Designing a minibinder for the cell division protein ZapE

The binder covers a surface of ZapE made of several strands, their adjoining loops and nearby helices. Its first helix lies across a largely hydrophobic patch, and one of its strands pairs with a target strand through backbone hydrogen bonds. The structures and changes in binding described here are predictions, not measurements.

Target sequence: MGNAGRWRWCDLPVPRAVGGIARLSFDELCVAARGAADYLALAQHFHTLFIDNIPRLRTDKRNEAVRFVTLIDALYEHKVKLVASADGEPDALYPAGDGAFEFERTVSRLMEMRAQHYLALPHLGRSD

Starting binder, 63 residues: SPQEIIEWVEDLLDSGKTLIGIGGMKPKPSKKEKEKRKNEILSKLPGYEYDPKKRELRRKKKQ

Backbone model:
Amino acid sequence: MGNAGRWRWCDLPVPRAVGGIARLSFDELCVAARGAADYLALAQHFHTLFIDNIPRLRTDKRNEAVRFVTLIDALYEHKVKLVASADGEPDALYPAGDGAFEFERTVSRLMEMRAQHYLALPHLGRSD
Amino acid sequence: SPQEIIEWVEDLLDSGKTLIGIGGMKPKPSKKEKEKRKNEILSKLPGYEYDPKKRELRRKKKQ
């Protein structure tokens, strides 16, 4: 069985993609067992990513939170443009308590990703 | 097609949720706010041009 429509280095399906733009849900990206290689492949291939339904993150679901942080790091480093729906503003997505301080960098990056200076930056992607 | 991208933006705006990134806004916007944010998001997508009067999204030609 072939993996037509998938990249060779990761097994992340992207069924909704148009012209360098992809649309995925939080569940597809962070509830499913994905890792940094998946996020790097997305960030290198797509210049814009739509993310549906980012929830308020839970401290008792640490893997989902770590995956989300890893995803945003990859997008930010490659200057990927973000369009997302969420259950709150970035500063309200992670609950108070363990891990909240570490999430502040992700909040800052999400806030920057809507700023004009970020939107003006070219995508740092692969051309292959 | 580029028209699918318009549908994706409409889905997000109709969700009633907070938008993060391009065109970020509070949940449950008025109809006027939705139209404003739709135009903002579509006009800022890299490589695309949006005509709000025709409601058409077109891929830019490379120069």

The first design makes the edit R59M in the binder's third strand, where arginine rests against target G19. The edit is predicted to be harmless but brings no gain, so the starting binder remains the current lead. Methionine only grazes G19, which suggests that the arginine's contact contributes little.

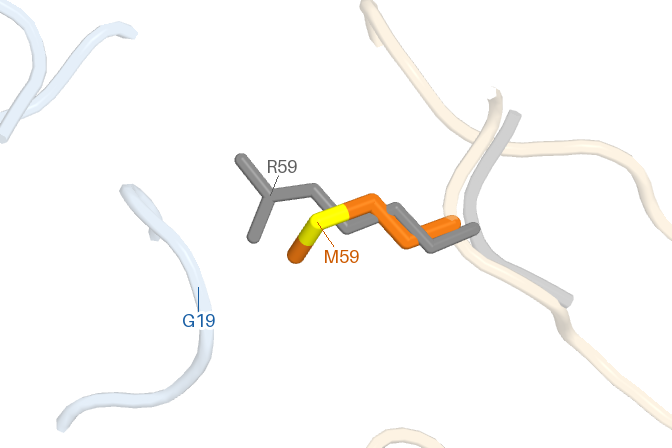
R59M beside target G19, with the old side chain in gray, the new one in orange and the target in blue. Only one of the repeated predictions is pictured each time, with dashes for its possible hydrogen bonds; the description keeps to bonds found in a majority of the models.

R59N replaces the same arginine, next to target G19, with a short polar residue. Predicted binding is essentially unchanged, and the current lead stays. Asparagine makes no lasting target contact, so this position appears to need neither length nor charge.

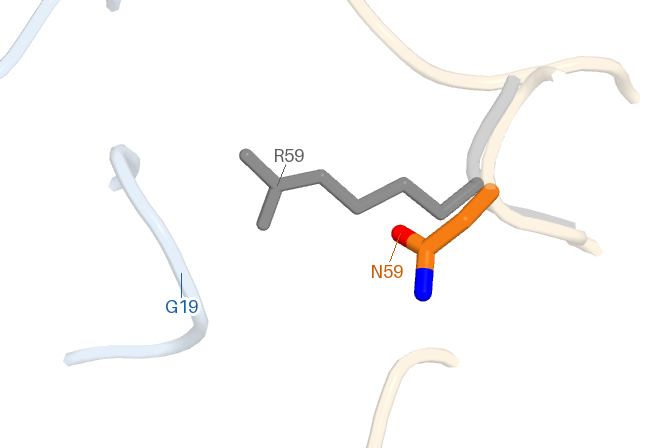
R59N with target G19.

The next design combines I5L and Y48F. Binder I5, in the first helix, touches target V18 and I21, while Y48, in the second strand, touches I21 and hydrogen-bonds to the backbone of G19. The pair is expected to neither help nor hurt and is not kept. Leucine retains both contacts, and phenylalanine stays on I21 but has no hydroxyl for the hydrogen bond. That bond may be dispensable, although a new contact between binder L45 and target F50 could be compensating.

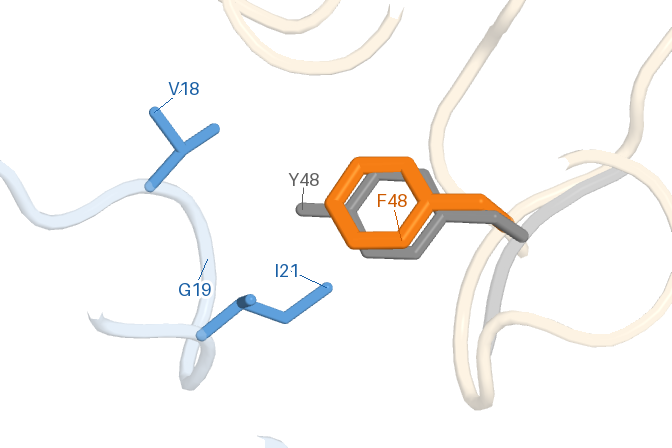
Y48F with target V18, G19 and I21.

L12F changes a first-helix leucine that sits against target F50, V83, A84 and S85. This design is predicted to bind more tightly and becomes the current lead. Phenylalanine keeps all four neighbors and adds target R23, I51 and D52, though binder I41 eases away from V83. The larger, flat ring probably fills space that leucine leaves empty.

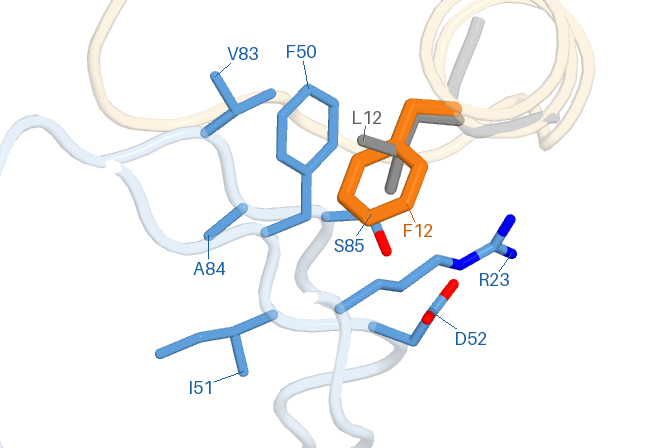
L12F among target R23, F50, I51, D52, V83, A84 and S85.

G21L and I22M alter the loop after the binder's first strand. G21 lightly brushes target L82, M113 and R114, while I22 forms a backbone hydrogen bond with L82 and touches V83 and L119. Together they are predicted to be very harmful and are dropped. The new leucine lies on V83, the methionine keeps only L119, and binder I20 loses target L110. A side chain in place of glycine may push the backbone out of its pairing, but the two edits cannot be separated.

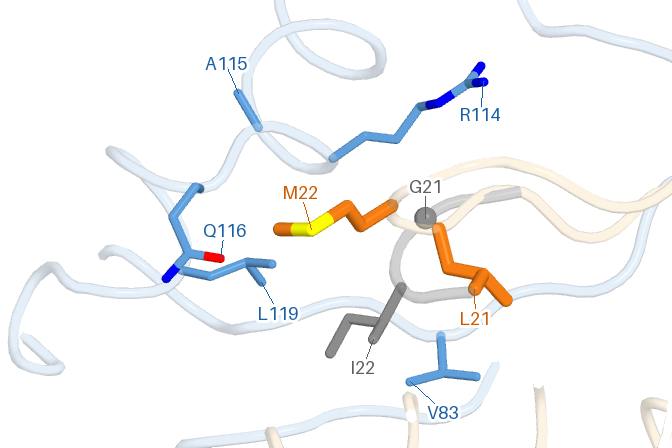
G21L and I22M near target V83, R114, A115, Q116 and L119, with the old binder laid onto the new pose.

L19Q and L45E replace two binder leucines, one in the first strand against target S85 and one in a loop against target I21. The design is predicted to bind far more weakly, and the current lead stands. No reliable bound arrangement emerges, so there are no new contacts to read. Polar groups may be costly at these packing sites, whether for the interface or for the binder's own fold.

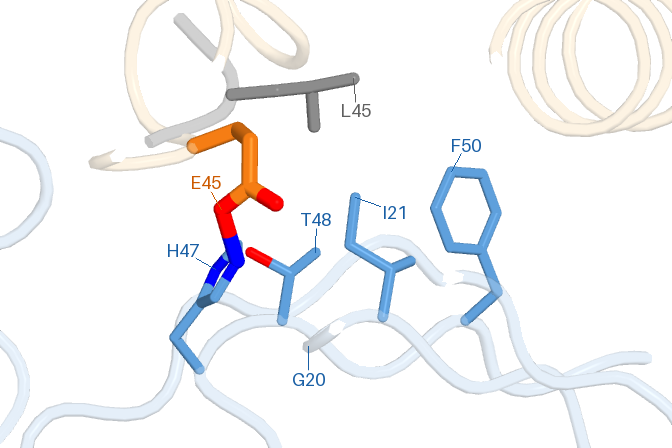
L45E with target G20, I21, H47, T48 and F50.

K26Q edits a binder loop lysine that only just reaches target E89. It is expected to hurt and is set aside. Glutamine has no consistent contact with the target. Opposite charges attract even without close packing, so losing the positive charge near E89 is a plausible cause.

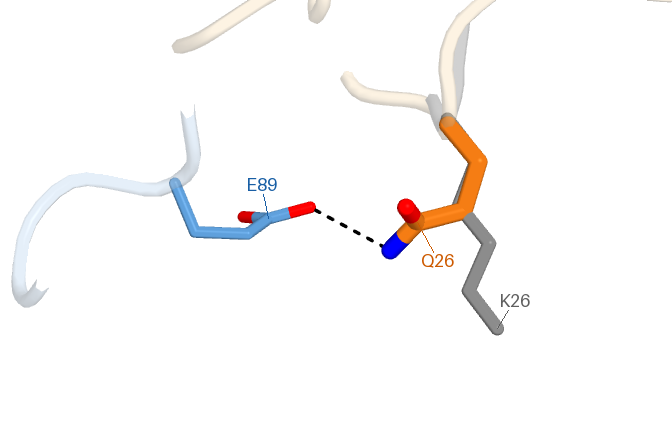
K26Q with target E89.

P2V and W8Q both fall in the first helix. Binder P2 skims target V18, whereas W8 spreads over R16, A17, V18, I21, A22, R23 and F50. The combination is expected to hurt greatly and is not carried forward. Valine makes no stable contact, and glutamine trades all that packing for hydrogen bonds to R23. Losing the broad tryptophan ring is the likelier explanation, though P2V may contribute.

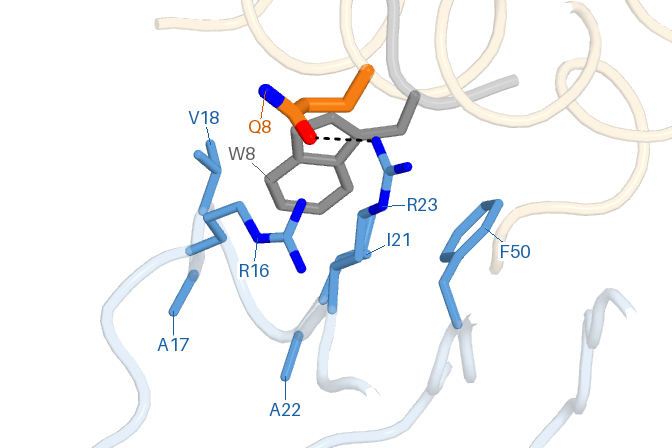
W8Q with target R16, A17, V18, I21, A22, R23 and F50.

Another design pairs L19Y with I41L. Binder L19 lies on target S85, and I41, in the second helix, is in faint contact with V83. Much weaker binding is predicted, so the current lead holds. Both new residues press on V83, position 19 leaves S85, and binder K17 loses its hydrogen bond to target N53 and its contact with A86. The bulkier tyrosine may unsettle the strand, but I41L could share the blame.

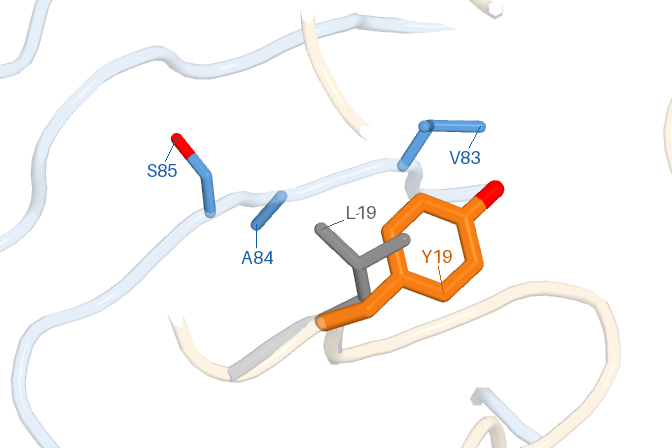
L19Y with target V83, A84 and S85.

I41V removes one methyl group from that same isoleucine at the edge of target V83. The edit is predicted to be harmful and is discarded. Valine touches V83 just as lightly, so the contacts do not explain the result. Packing within the binder may be involved.

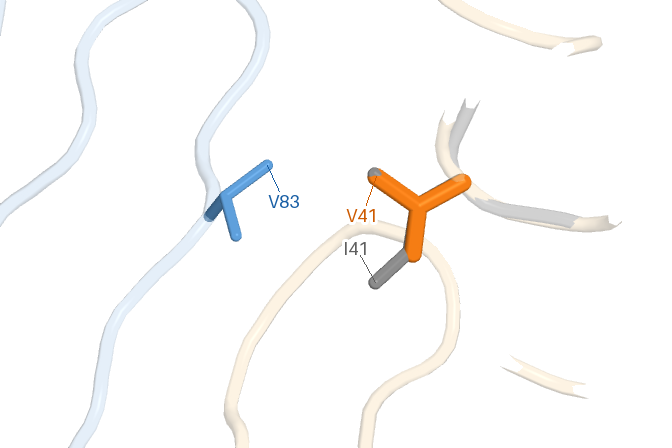
I41V with target V83.

W8R and L19N replace the binder tryptophan covering the patch around target I21 and F50, and the leucine on S85. This design is predicted to bind much more weakly and is dropped. It has no dependable placement on the target. Both edits remove hydrophobic surface, and the arginine would bring positive charge near target R16 and R23, so either edit could be responsible.

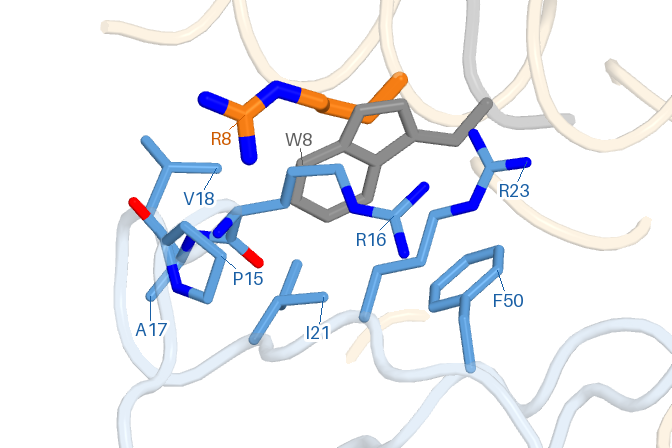
W8R with target P15, R16, A17, V18, I21, R23 and F50.

E4K and R58K come next. Binder E4, in the first helix, leans on target V18, and R58, in the third strand, has no persistent target contact. The pair is expected to help, and both edits join L12F in the current lead. K4 still touches V18 and K58 stays clear of the target, so the contacts reveal no cause, and neither edit can be credited alone.

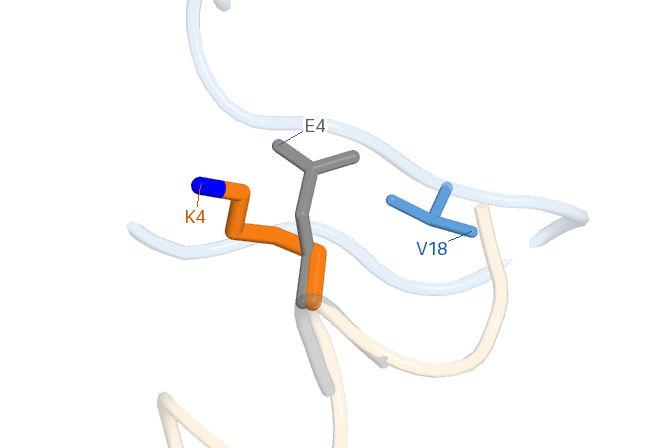
E4K with target V18.

I5W puts a large ring where binder I5 meets target V18 and I21. Weaker binding is predicted, and isoleucine stays. Tryptophan keeps both contacts and adds a hydrogen bond to the backbone of V18. However, binder Y48 loses its hold on target G19 and I21, and binder P46 loses a backbone hydrogen bond to target H47. The ring probably crowds its neighbors, costing more than it adds.

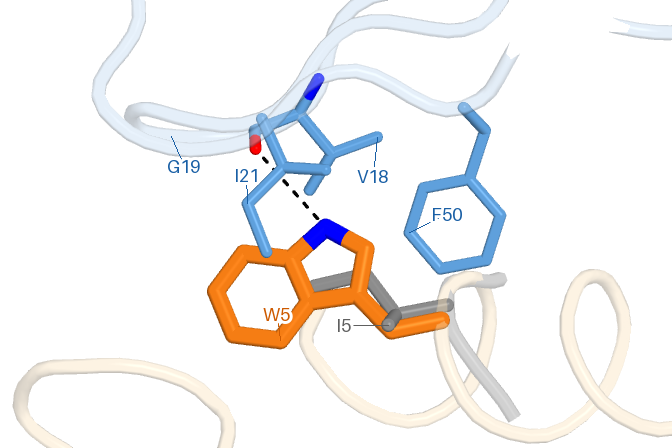
I5W with target V18, G19, I21 and F50.

K17A and Y48S shorten two binder side chains. K17, in the loop before the first strand, forms a salt bridge with target D87, hydrogen-bonds to N53 and touches S85 and A86, while Y48 engages G19 and I21. The pair is predicted to be severely harmful and is not kept. Alanine hardly reaches S85 and A86, serine makes no lasting contact, and binder L45 also comes off target I21. The lost salt bridge and the lost ring may both matter, and the earlier tolerance of phenylalanine suggests that any cost at 48 concerns the ring more than the hydroxyl.

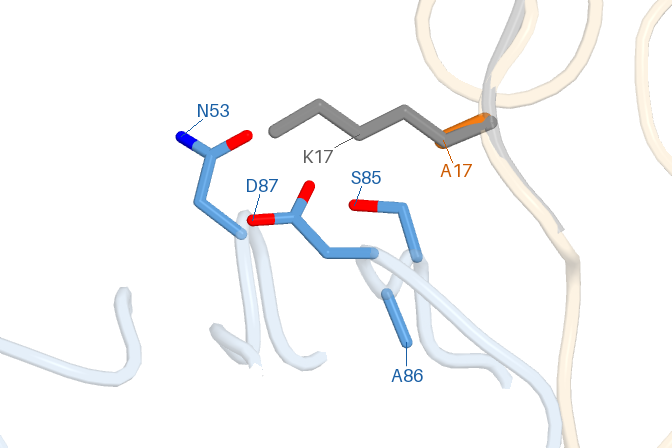
K17A with target N53, S85, A86 and D87.

G24P changes a binder loop glycine that has no regular contact with the target. It is predicted to be helpful and enters the current lead. Proline settles against target R114 and binder I41 regains V83, although binder K17 gives up N53 and A86. Proline restricts the backbone, so it may steady the loop as well as adding a contact.

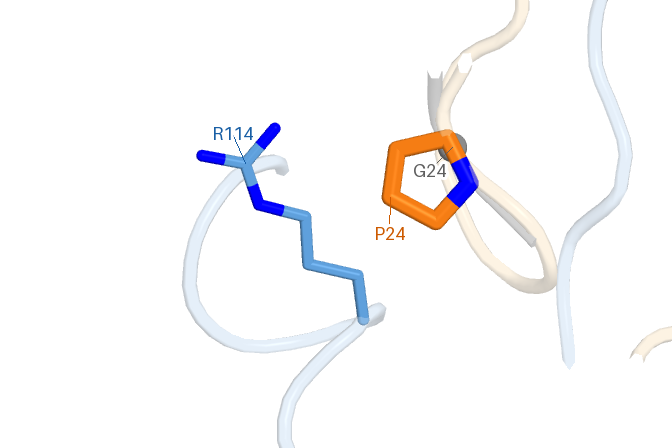
G24P with target R114.

I5V and G21M change the binder isoleucine on target V18 and I21, and the glycine close to target L82, M113 and R114. The design is expected to bind far more weakly, leaving the current lead in place. Valine keeps its neighbors and adds F50, while methionine touches V83 and L119. Binder I22 loses V83 and its backbone bond to L82, and binder I20 loses target L110. The same losses accompanied G21L, which points to a lack of room at position 21, though neither glycine edit is tested alone.

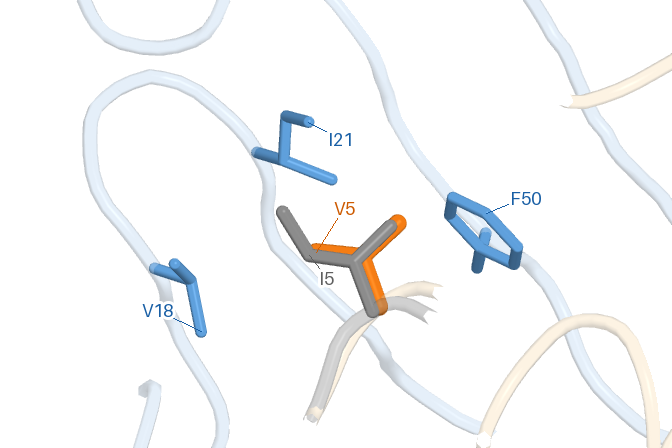
I5V with target V18, I21 and F50.

The best design overall carries E4K, L12F, G24P and R58K. It has a confidently modelled interface and is predicted to bind far more tightly than the starting binder.

Final binder: SPQKIIEWVEDFLDSGKTLIGIGPMKPKPSKKEKEKRKNEILSKLPGYEYDPKKRELKRKKKQ

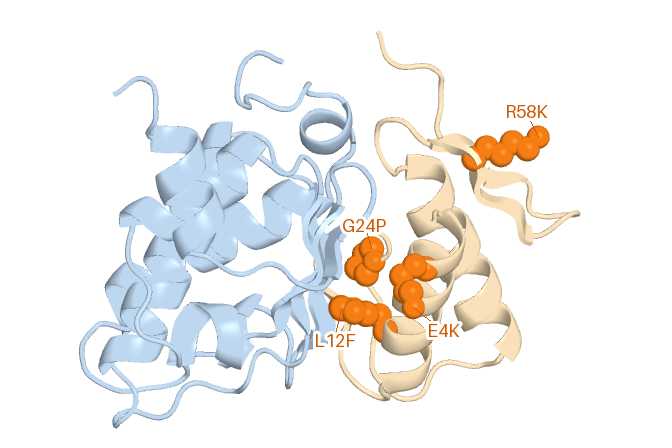
The final complex, with the target in pale blue, the binder in pale orange and the side chains that differ from the start as orange spheres.

The predictions favor a binder with aromatic rings at 8 and 12, covering the target surface around I21, R23 and F50, and a medium-sized hydrophobic residue at 5. They also favor intact backbone pairing of binder T18, I20 and I22 with target A86, A84 and L82, with glycine at 21 and proline at 24. Isoleucine suits position 41, and lysine at 26 complements target E89. On the evidence of paired edits, it is prudent to keep leucine at 19 and 45, a ring at 48, and lysine at 17 facing target D87, and to retain the K4 and K58 pair. Position 59 appears permissive. The changes to avoid are polar replacements at the hydrophobic packing sites, a large ring at 5, and bulky side chains at 21 that disturb the strand pairing.